Client: How does a minibinder grip a surface that mixes greasy side chains with acidic ones? The target is a nucleotidyltransferase domain-containing protein from Xanthomonadaceae.

Target sequence: MNALNVLALPQVLMRLEQVRVSLEGARTYLFGSITTGRRPAGDLDVLVVCADDVDSDRARKIMSSVCADYPVHLMIMTFAEEAELEFIAGVNAIEVDGRNA

Starting binder: SNPGENLSAGTMLPLLARIRDKIMKDPDPTLAIKIFEKYADGIKEYAKDAKDPKRKAVKEALEKVEKAINQ

Here is the predicted structure of the unmutated complex.
Amino acid sequence: MNALNVLALPQVLMRLEQVRVSLEGARTYLFGSITTGRRPAGDLDVLVVCADDVDSDRARKIMSSVCADYPVHLMIMTFAEEAELEFIAGVNAIEVDGRNA
Amino acid sequence: SNPGENLSAGTMLPLLARIRDKIMKDPDPTLAIKIFEKYADGIKEYAKDAKDPKRKAVKEALEKVEKAINQ
């Protein structure tokens, strides 16, 4: 085991893949230091974009186990909120699933 | 828990910047203000003791949003 491995990105990505089906049409993105090449970051910034507030509440519950197991900073928006702020473009977020579903 | 509680400074800063920009430019900033209110308590808690550069930067960004709202 690497003693300097504070955050295991592959393990977080695997966990995000495992919960993706439960997130029911939400889109998941990474942003922050991992997208800018500043390493090692002690944490990971994740954005989940959902259809409405009900889906946002469900996504928060689903993601709570990921946030408990890994140093993930979670932001959840609705599609309307993201469109209002253009947040994805503003932070150059990268979608976890690079293919359109 | 509340939406602002689990954010990093690296998230808070671009969020506040995007919100401020929309408030300043949009004739009807209602949705941008609602988004701000969703995160405000957590961001204020993070910024209340601005003892380091990250917290200080968030505090300054927060003040700019609040100023924009009150104009």
């Amino acid at each position: 085991m690497n003693a300097l491995n504070v955050l295991a990105l592959p393990q977080v990505l695997m966990r995000l893949e495992q919960v993706r089906v439960s997130l029911e049409g939400a889109r998941t993105y990474l942003f922050g230091s991992i997208t800018t090449g500043r390493r090692p970051a002690g944490d990971l910034d994740v954005l989940v974009v959902c259809a409405d507030d009900v889906d946002s509440d469900r996504a928060r519950k689903i993601m709570s186990s990921v946030c408990a197991d890994y140093p993930v900073h979670l932001m959840i928006m609705t599609f309307a909120e993201e469109a209002e702020l253009e947040f994805i473009a503003g932070v150059n977020a990268i979608e976890v699933d690079g293919r359109n579903a | 828990s509340n939406p602002g509680e689990n954010l990093s400074a690296g998230t808070m800063l671009p969020l506040l910047a995007r919100i401020r920009d929309k408030i300043m430019k949009d004739p009807d900033p209602t949705l941008a203000i609602k988004i701000f209110e969703k995160y405000a308590d957590g961001i204020k808690e993070y910024a209340k003791d601005a003892k380091d550069p990250k917290r200080k930067a968030v505090k300054e960004a927060l003040e700019k949003v609040e100023k924009a709202i009150n104009q």

Consultant: It has to cover nonpolar groups while leaving the charges water or a partner. The target presents Phe31, Met75, Leu85 and Phe87 alongside Asp45, Glu81 and Glu84, and the binder meets them with a loop and two helices. All structures and outcomes here come from prediction, so real binding may differ. Each trial is compared with the baseline, the best design so far.

Client: What does p.Lys22Glu/p.Tyr39Phe/p.Ala40Lys do?

Consultant: It ranks far worse, and the model cannot place the binder reliably. In the baseline, binder Lys22 lies against target Glu84, binder Tyr39 contacts target Met75 and Ile76, and binder Ala40 has no lasting contact. A new acid beside Glu84 could be repelled, but this trial cannot separate the edits.

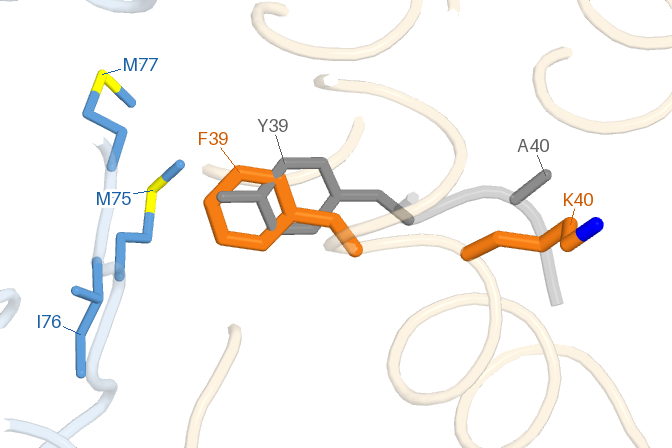
Binder edits p.Tyr39Phe/p.Ala40Lys near target Met75, Ile76 and Met77, with old side chains gray, new ones orange and target residues blue. Dashes in these pictures mark polar contacts in a single prediction; the text counts only contacts that most of the models share.

Client: And p.Lys22Tyr alone?

Consultant: The binder is much less likely to bind, by the model, and again has no dependable pose. Its lysine in the first helix offers target Glu84 a flexible, positive side chain, which a rigid, neutral ring probably cannot replace.

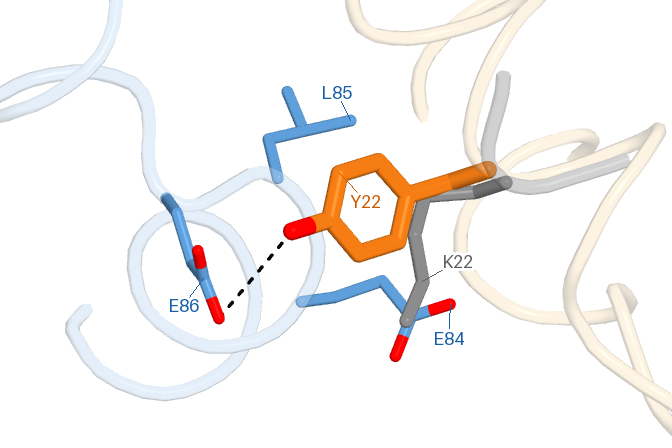
Binder edit p.Lys22Tyr with target Glu84, Leu85 and Glu86.

Client: What about p.Ile35Met in the second helix?

Consultant: Predicted affinity is lower. Binder Ile35 rests against target Glu81, Glu84 and Leu85, whereas methionine trades Glu84 for Met77. An unbranched, flexible chain may fit less snugly here.

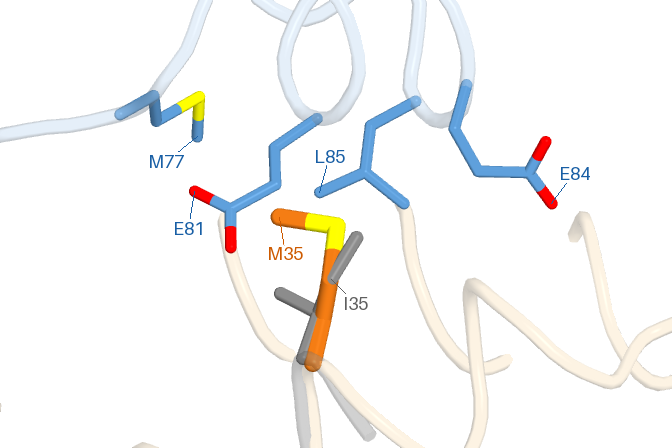
Binder edit p.Ile35Met with target Met77, Glu81, Glu84 and Leu85.

Client: And p.Ile35Val?

Consultant: This ranks better and becomes the baseline. Valine keeps target Glu81 and Leu85 but lets go of Glu84. Binder Lys22 gains packing on target Leu85 and a salt bridge with Glu86, and binder Leu31 reaches target Ala80, although binder Thr11 leaves target Met75. The shorter branch may let its neighbours settle differently.

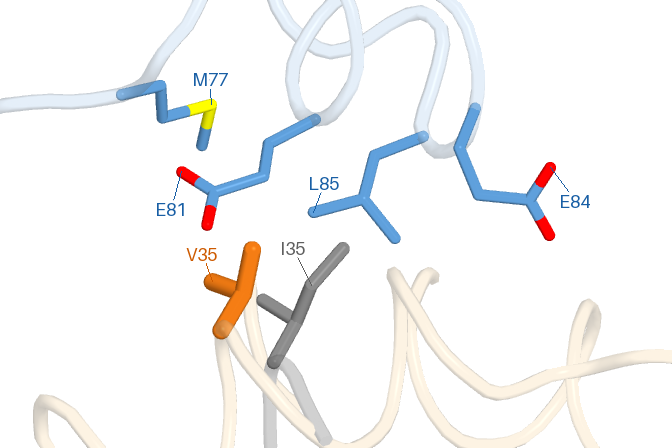
Binder edit p.Ile35Val with target Met77, Glu81, Glu84 and Leu85.

Client: How does p.Arg18Leu fare?

Consultant: It is predicted to strengthen binding and is carried forward. Binder Arg18, in the first helix, hydrogen bonds to the backbone of target Leu85, while leucine sits against target Phe87 instead. Covering that ring with a nonpolar side chain seems worth more than the lost bond.

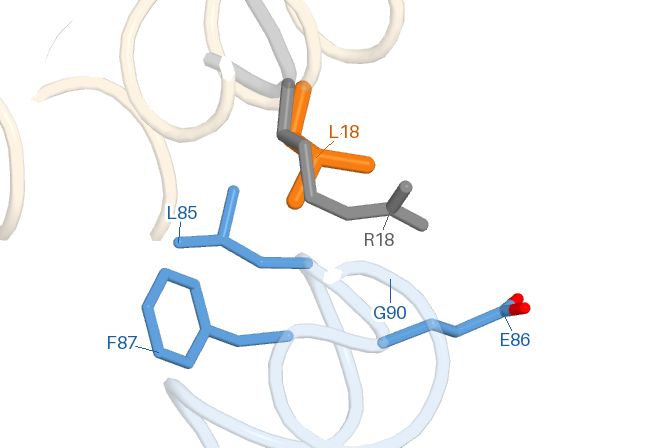
Binder edit p.Arg18Leu with target Leu85, Glu86, Phe87 and Gly90.

Client: What happens with p.Asn6Lys/p.Gly10Glu/p.Leu31Lys?

Consultant: Predicted affinity is far lower. Binder position 6 loses its backbone hydrogen bond with target Leu74, and the new Glu10 puts an acid near target Asp45, where glycine had no regular contact. Binder Lys31 keeps only target Glu84 from leucine's patch of Ala80, Glu81 and Glu84. Any of these could contribute.

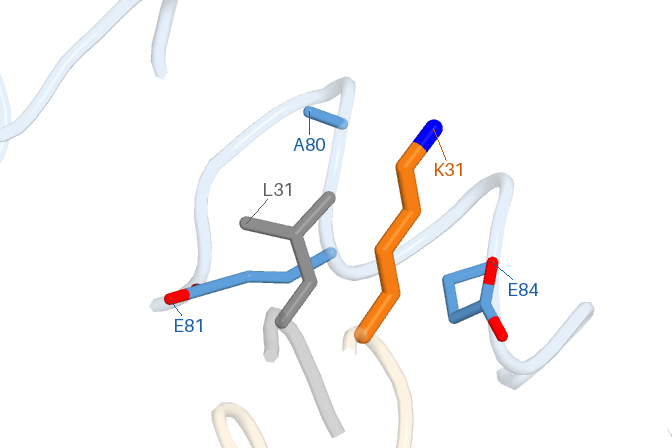
Binder edit p.Leu31Lys with target Ala80, Glu81 and Glu84.

Client: What of p.Tyr39Phe by itself?

Consultant: It ranks worse. The ring, on the binder's second helix, still lies on target Met75, but without the hydroxyl the hydrogen bond to the backbone of target Ile76 disappears. That bond appears useful in this baseline.

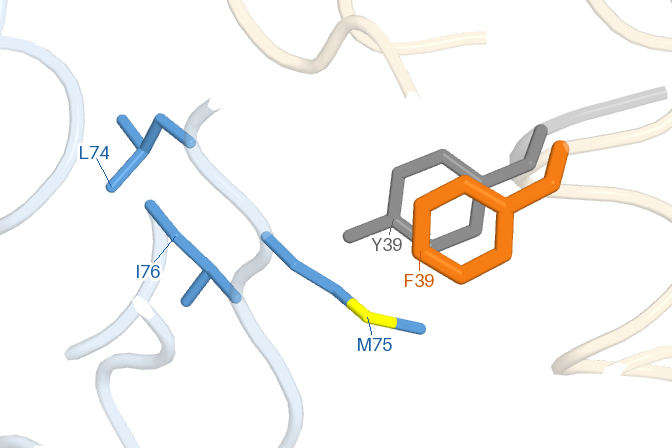
Binder edit p.Tyr39Phe with target Leu74, Met75 and Ile76.

Client: And p.Asp26Glu/p.Ala32Ser/p.Val35Leu?

Consultant: Predicted affinity is about the same, so the baseline stays. Binder position 26 no longer holds a negative charge near target Glu84, and binder Ser32 hydrogen bonds to that glutamate, which alanine only grazed. However, binder Leu35 swaps target Leu85 for Met77, and binder Lys38 loses a hydrogen bond to the backbone of target Ile76. Gains and losses may cancel.

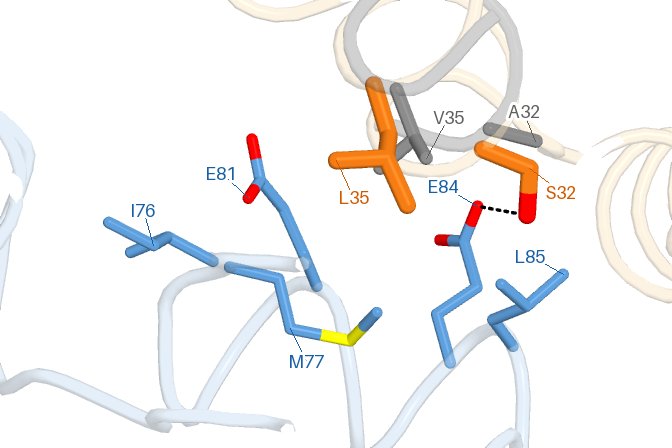
Binder edits p.Ala32Ser/p.Val35Leu with target Met77, Glu81, Glu84 and Leu85.

Client: Does p.Ala40Lys matter on its own?

Consultant: The ranking hardly moves, and the edit is not kept. Neither alanine nor lysine at binder position 40 touches the target consistently. This makes it an unlikely cause of the first trial's result.

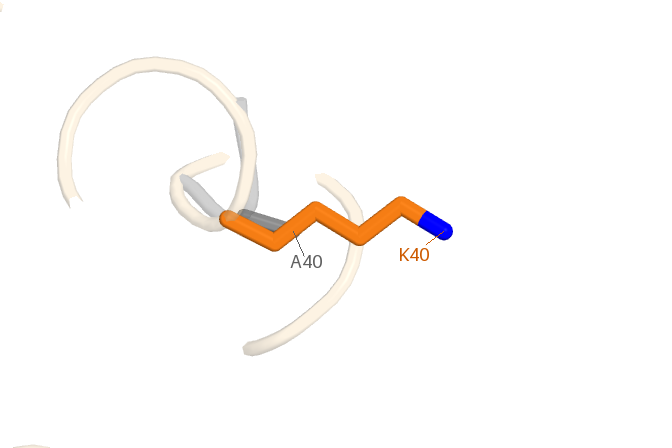
Binder edit p.Ala40Lys, with no target residue near enough to draw.

Client: What does p.Leu18Trp give?

Consultant: It is predicted to destabilize the complex severely, leaving no trustworthy pose. Binder Leu18 fits against target Phe87, and tryptophan's double ring is probably too bulky for that space.

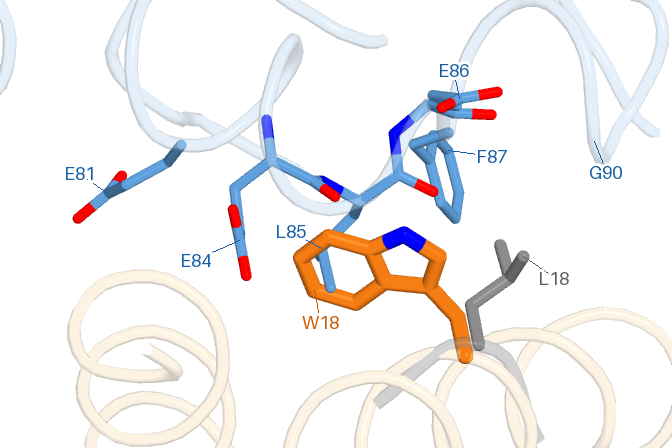
Binder edit p.Leu18Trp, overlaid on the baseline pose, with target Leu85, Phe87 and Gly90.

Client: And p.Val35Asp?

Consultant: By the model, binding is far less likely, and the binder's placement becomes uncertain. Its valine covers target Leu85 and Glu81. Aspartate would presumably bury a charge against the leucine while repelling the glutamate.

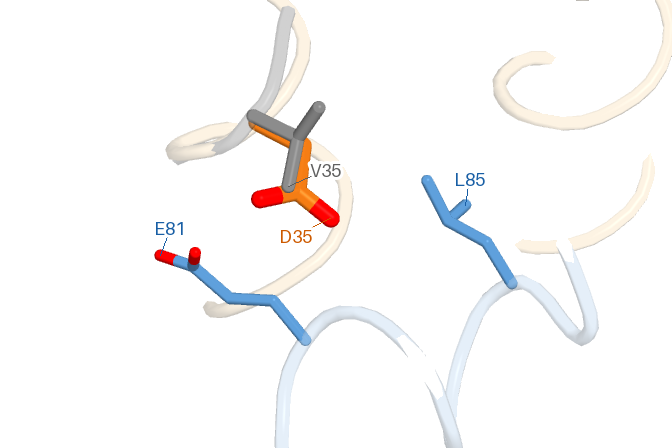
Binder edit p.Val35Asp, overlaid on the baseline pose, with target Glu81 and Leu85.

Client: How about p.Leu7Phe/p.Leu18Phe/p.Tyr39Phe?

Consultant: Together they rank much worse. Binder Phe18 extends beyond target Phe87 to Gly90 and Val91, but binder positions 7 and 39 both come off target Met75, and the hydrogen bond to target Ile76 goes. Binder Lys22 also loses target Leu85 and Glu86. The added bulk may shift the binder, though no single edit can be blamed.

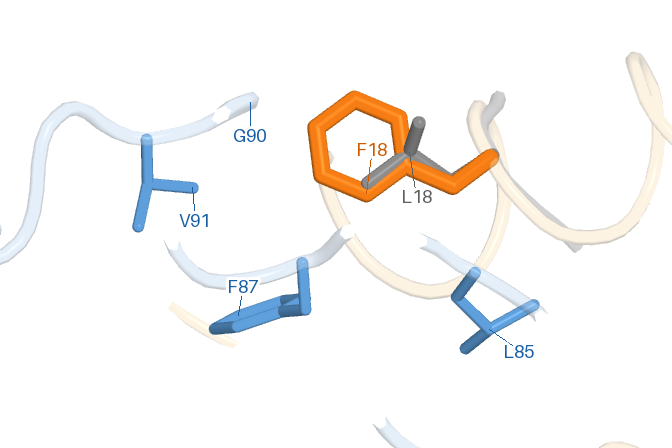
Binder edit p.Leu18Phe with target Leu85, Phe87, Gly90 and Val91.

Client: What about p.Ser8Thr in the loop?

Consultant: Predicted binding is essentially unchanged, and serine stays. Binder Thr8 still leans on target His73 but lacks serine's hydrogen bond to target Asp45, suggesting that this bond is dispensable here.

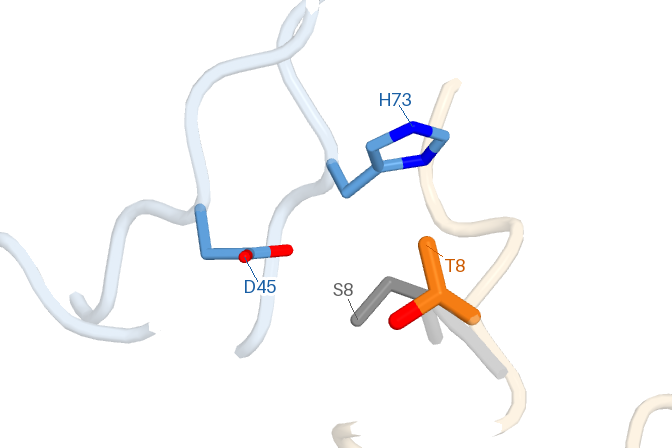
Binder edit p.Ser8Thr with target Asp45 and His73.

Client: And p.Asn6Tyr/p.Thr11Arg/p.Ile19Met?

Consultant: These are predicted to weaken binding greatly. Binder Tyr6 keeps the backbone bond with target Leu74 and adds packing on His73. Binder Arg11 retains target Phe31 but exchanges Phe87 for Gly32 and Asp45, while binder Met19 only brushes target Leu85, which isoleucine covered. Lost nonpolar packing is a plausible cause, but the edits are not tested separately.

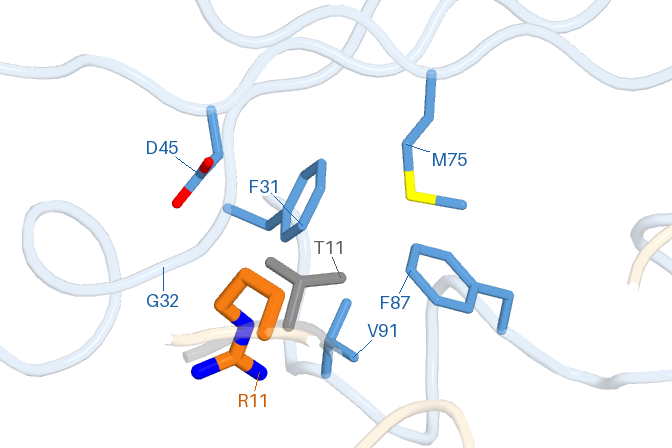
Binder edit p.Thr11Arg with target Phe31, Gly32, Asp45 and Phe87.

Client: What does p.Tyr39Ser do?

Consultant: Predicted affinity is much lower. Binder Ser39 holds neither target Met75 nor Ile76, and neighbouring Lys38 also loses its bond to the Ile76 backbone. Since phenylalanine costs less, the ring seems to matter beyond placing a hydroxyl.

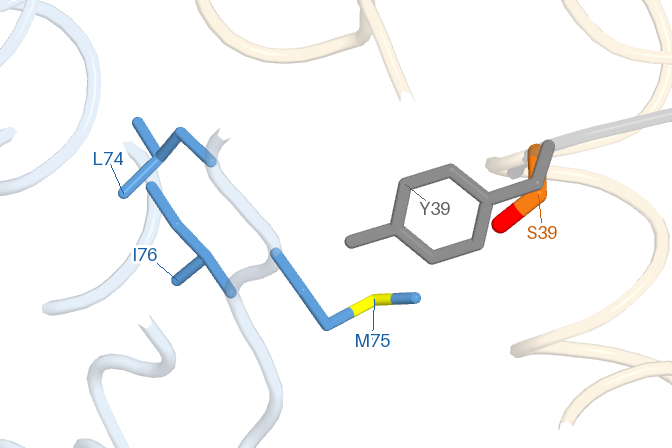
Binder edit p.Tyr39Ser with target Leu74, Met75 and Ile76.

Client: And p.Leu31Lys without other edits?

Consultant: It ranks worse. At this position in the second helix, lysine keeps target Glu84 but gives up Ala80 and Glu81. Salt bridges also vanish, from binder Lys34 to target Asp53 and Glu81 and from binder Lys22 to target Glu86. Leucine's packing apparently serves this acidic helix better than another positive charge. The drop is smaller than with p.Asn6Lys/p.Gly10Glu included, so that pair probably adds its own cost.

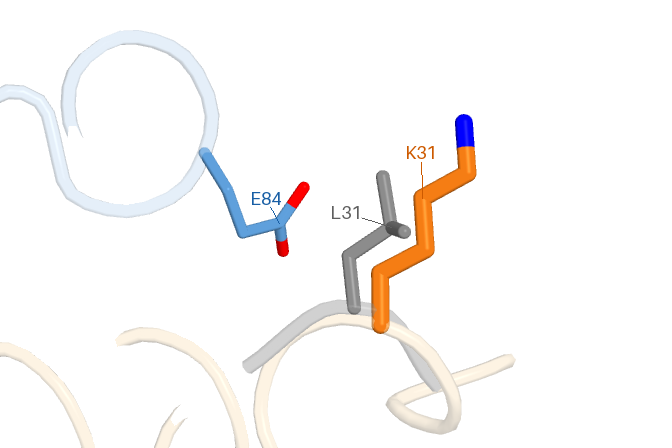
Binder edit p.Leu31Lys with target Glu84, the old binder overlaid on the new pose.

Client: How does p.Pro14Ala/p.Val35Ile/p.Tyr39Phe turn out?

Consultant: It is predicted to stabilize the complex and becomes the baseline. Binder Ala14, like proline, only skims target Val91. Binder Ile35 regains target Glu84, and binder Phe39 keeps target Met75 without the Ile76 bond. Elsewhere, binder Asn6 hydrogen bonds to the backbone of target Val72, binder Leu18 reaches target Gly90, and binder Lys38 forms a salt bridge with target Asp53. Binder Lys22 loses target Leu85 and Glu86.

Isoleucine and phenylalanine each ranked below the alternative in earlier comparisons, and the contacts do not fully explain the reversal. Replacing proline may relax the first helix, but the credit belongs to the combination.

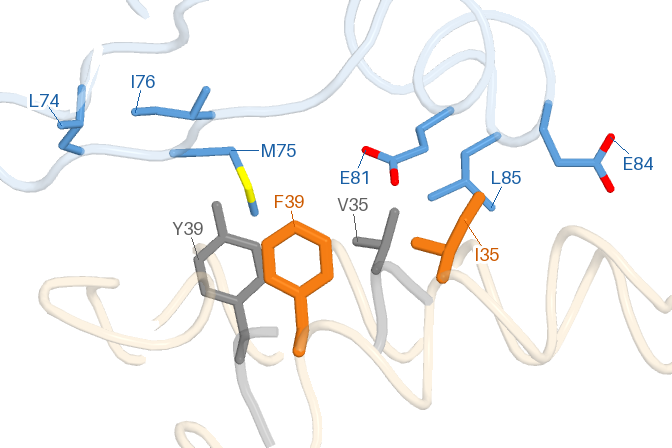
Binder edits p.Val35Ile/p.Tyr39Phe with target Met75, Ile76, Glu81, Glu84 and Leu85.

Client: Which design is best overall?

Consultant: This last one, which ranks far better than the start and has a confidently predicted interface. With position 35 back to isoleucine, its net edits are p.Pro14Ala/p.Arg18Leu/p.Tyr39Phe.

Final binder: SNPGENLSAGTMLALLALIRDKIMKDPDPTLAIKIFEKFADGIKEYAKDAKDPKRKAVKEALEKVEKAINQ

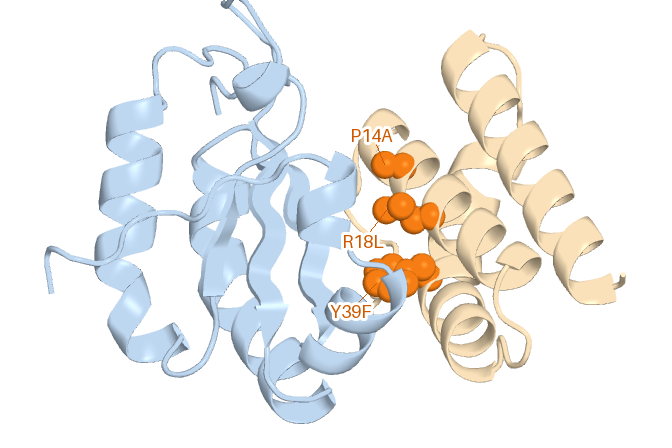
The final complex, with the target pale blue, the binder pale orange and side chains that differ from the start as orange spheres.

Client: So what does this target want from a binder?

Consultant: The predictions favor closely fitted nonpolar packing over target Met75, Leu85 and Phe87. On the binder, that means leucine at 18, a branched residue such as valine or isoleucine at 35, and an aromatic ring at 39, with the best choice at 35 and 39 depending on the other edits. Binder Leu7, Leu15 and Ile19 complete this surface, and leucine is preferred to lysine at 31.

Around it, the best design places binder Lys22 by target Glu84 and binder Lys38 by target Asp53 and Glu81. Binder Asn6 pairs with the backbone of the target strand at Leu74, while binder Ser8 and Thr11 hydrogen bond to target Asp45. Binder positions 8 and 40 tolerate the edits tried.

The predictions disfavor tryptophan at binder position 18, tyrosine at 22, aspartate or methionine at 35, and serine at 39. New acids facing the target's own also look risky, although that evidence comes partly from combined edits.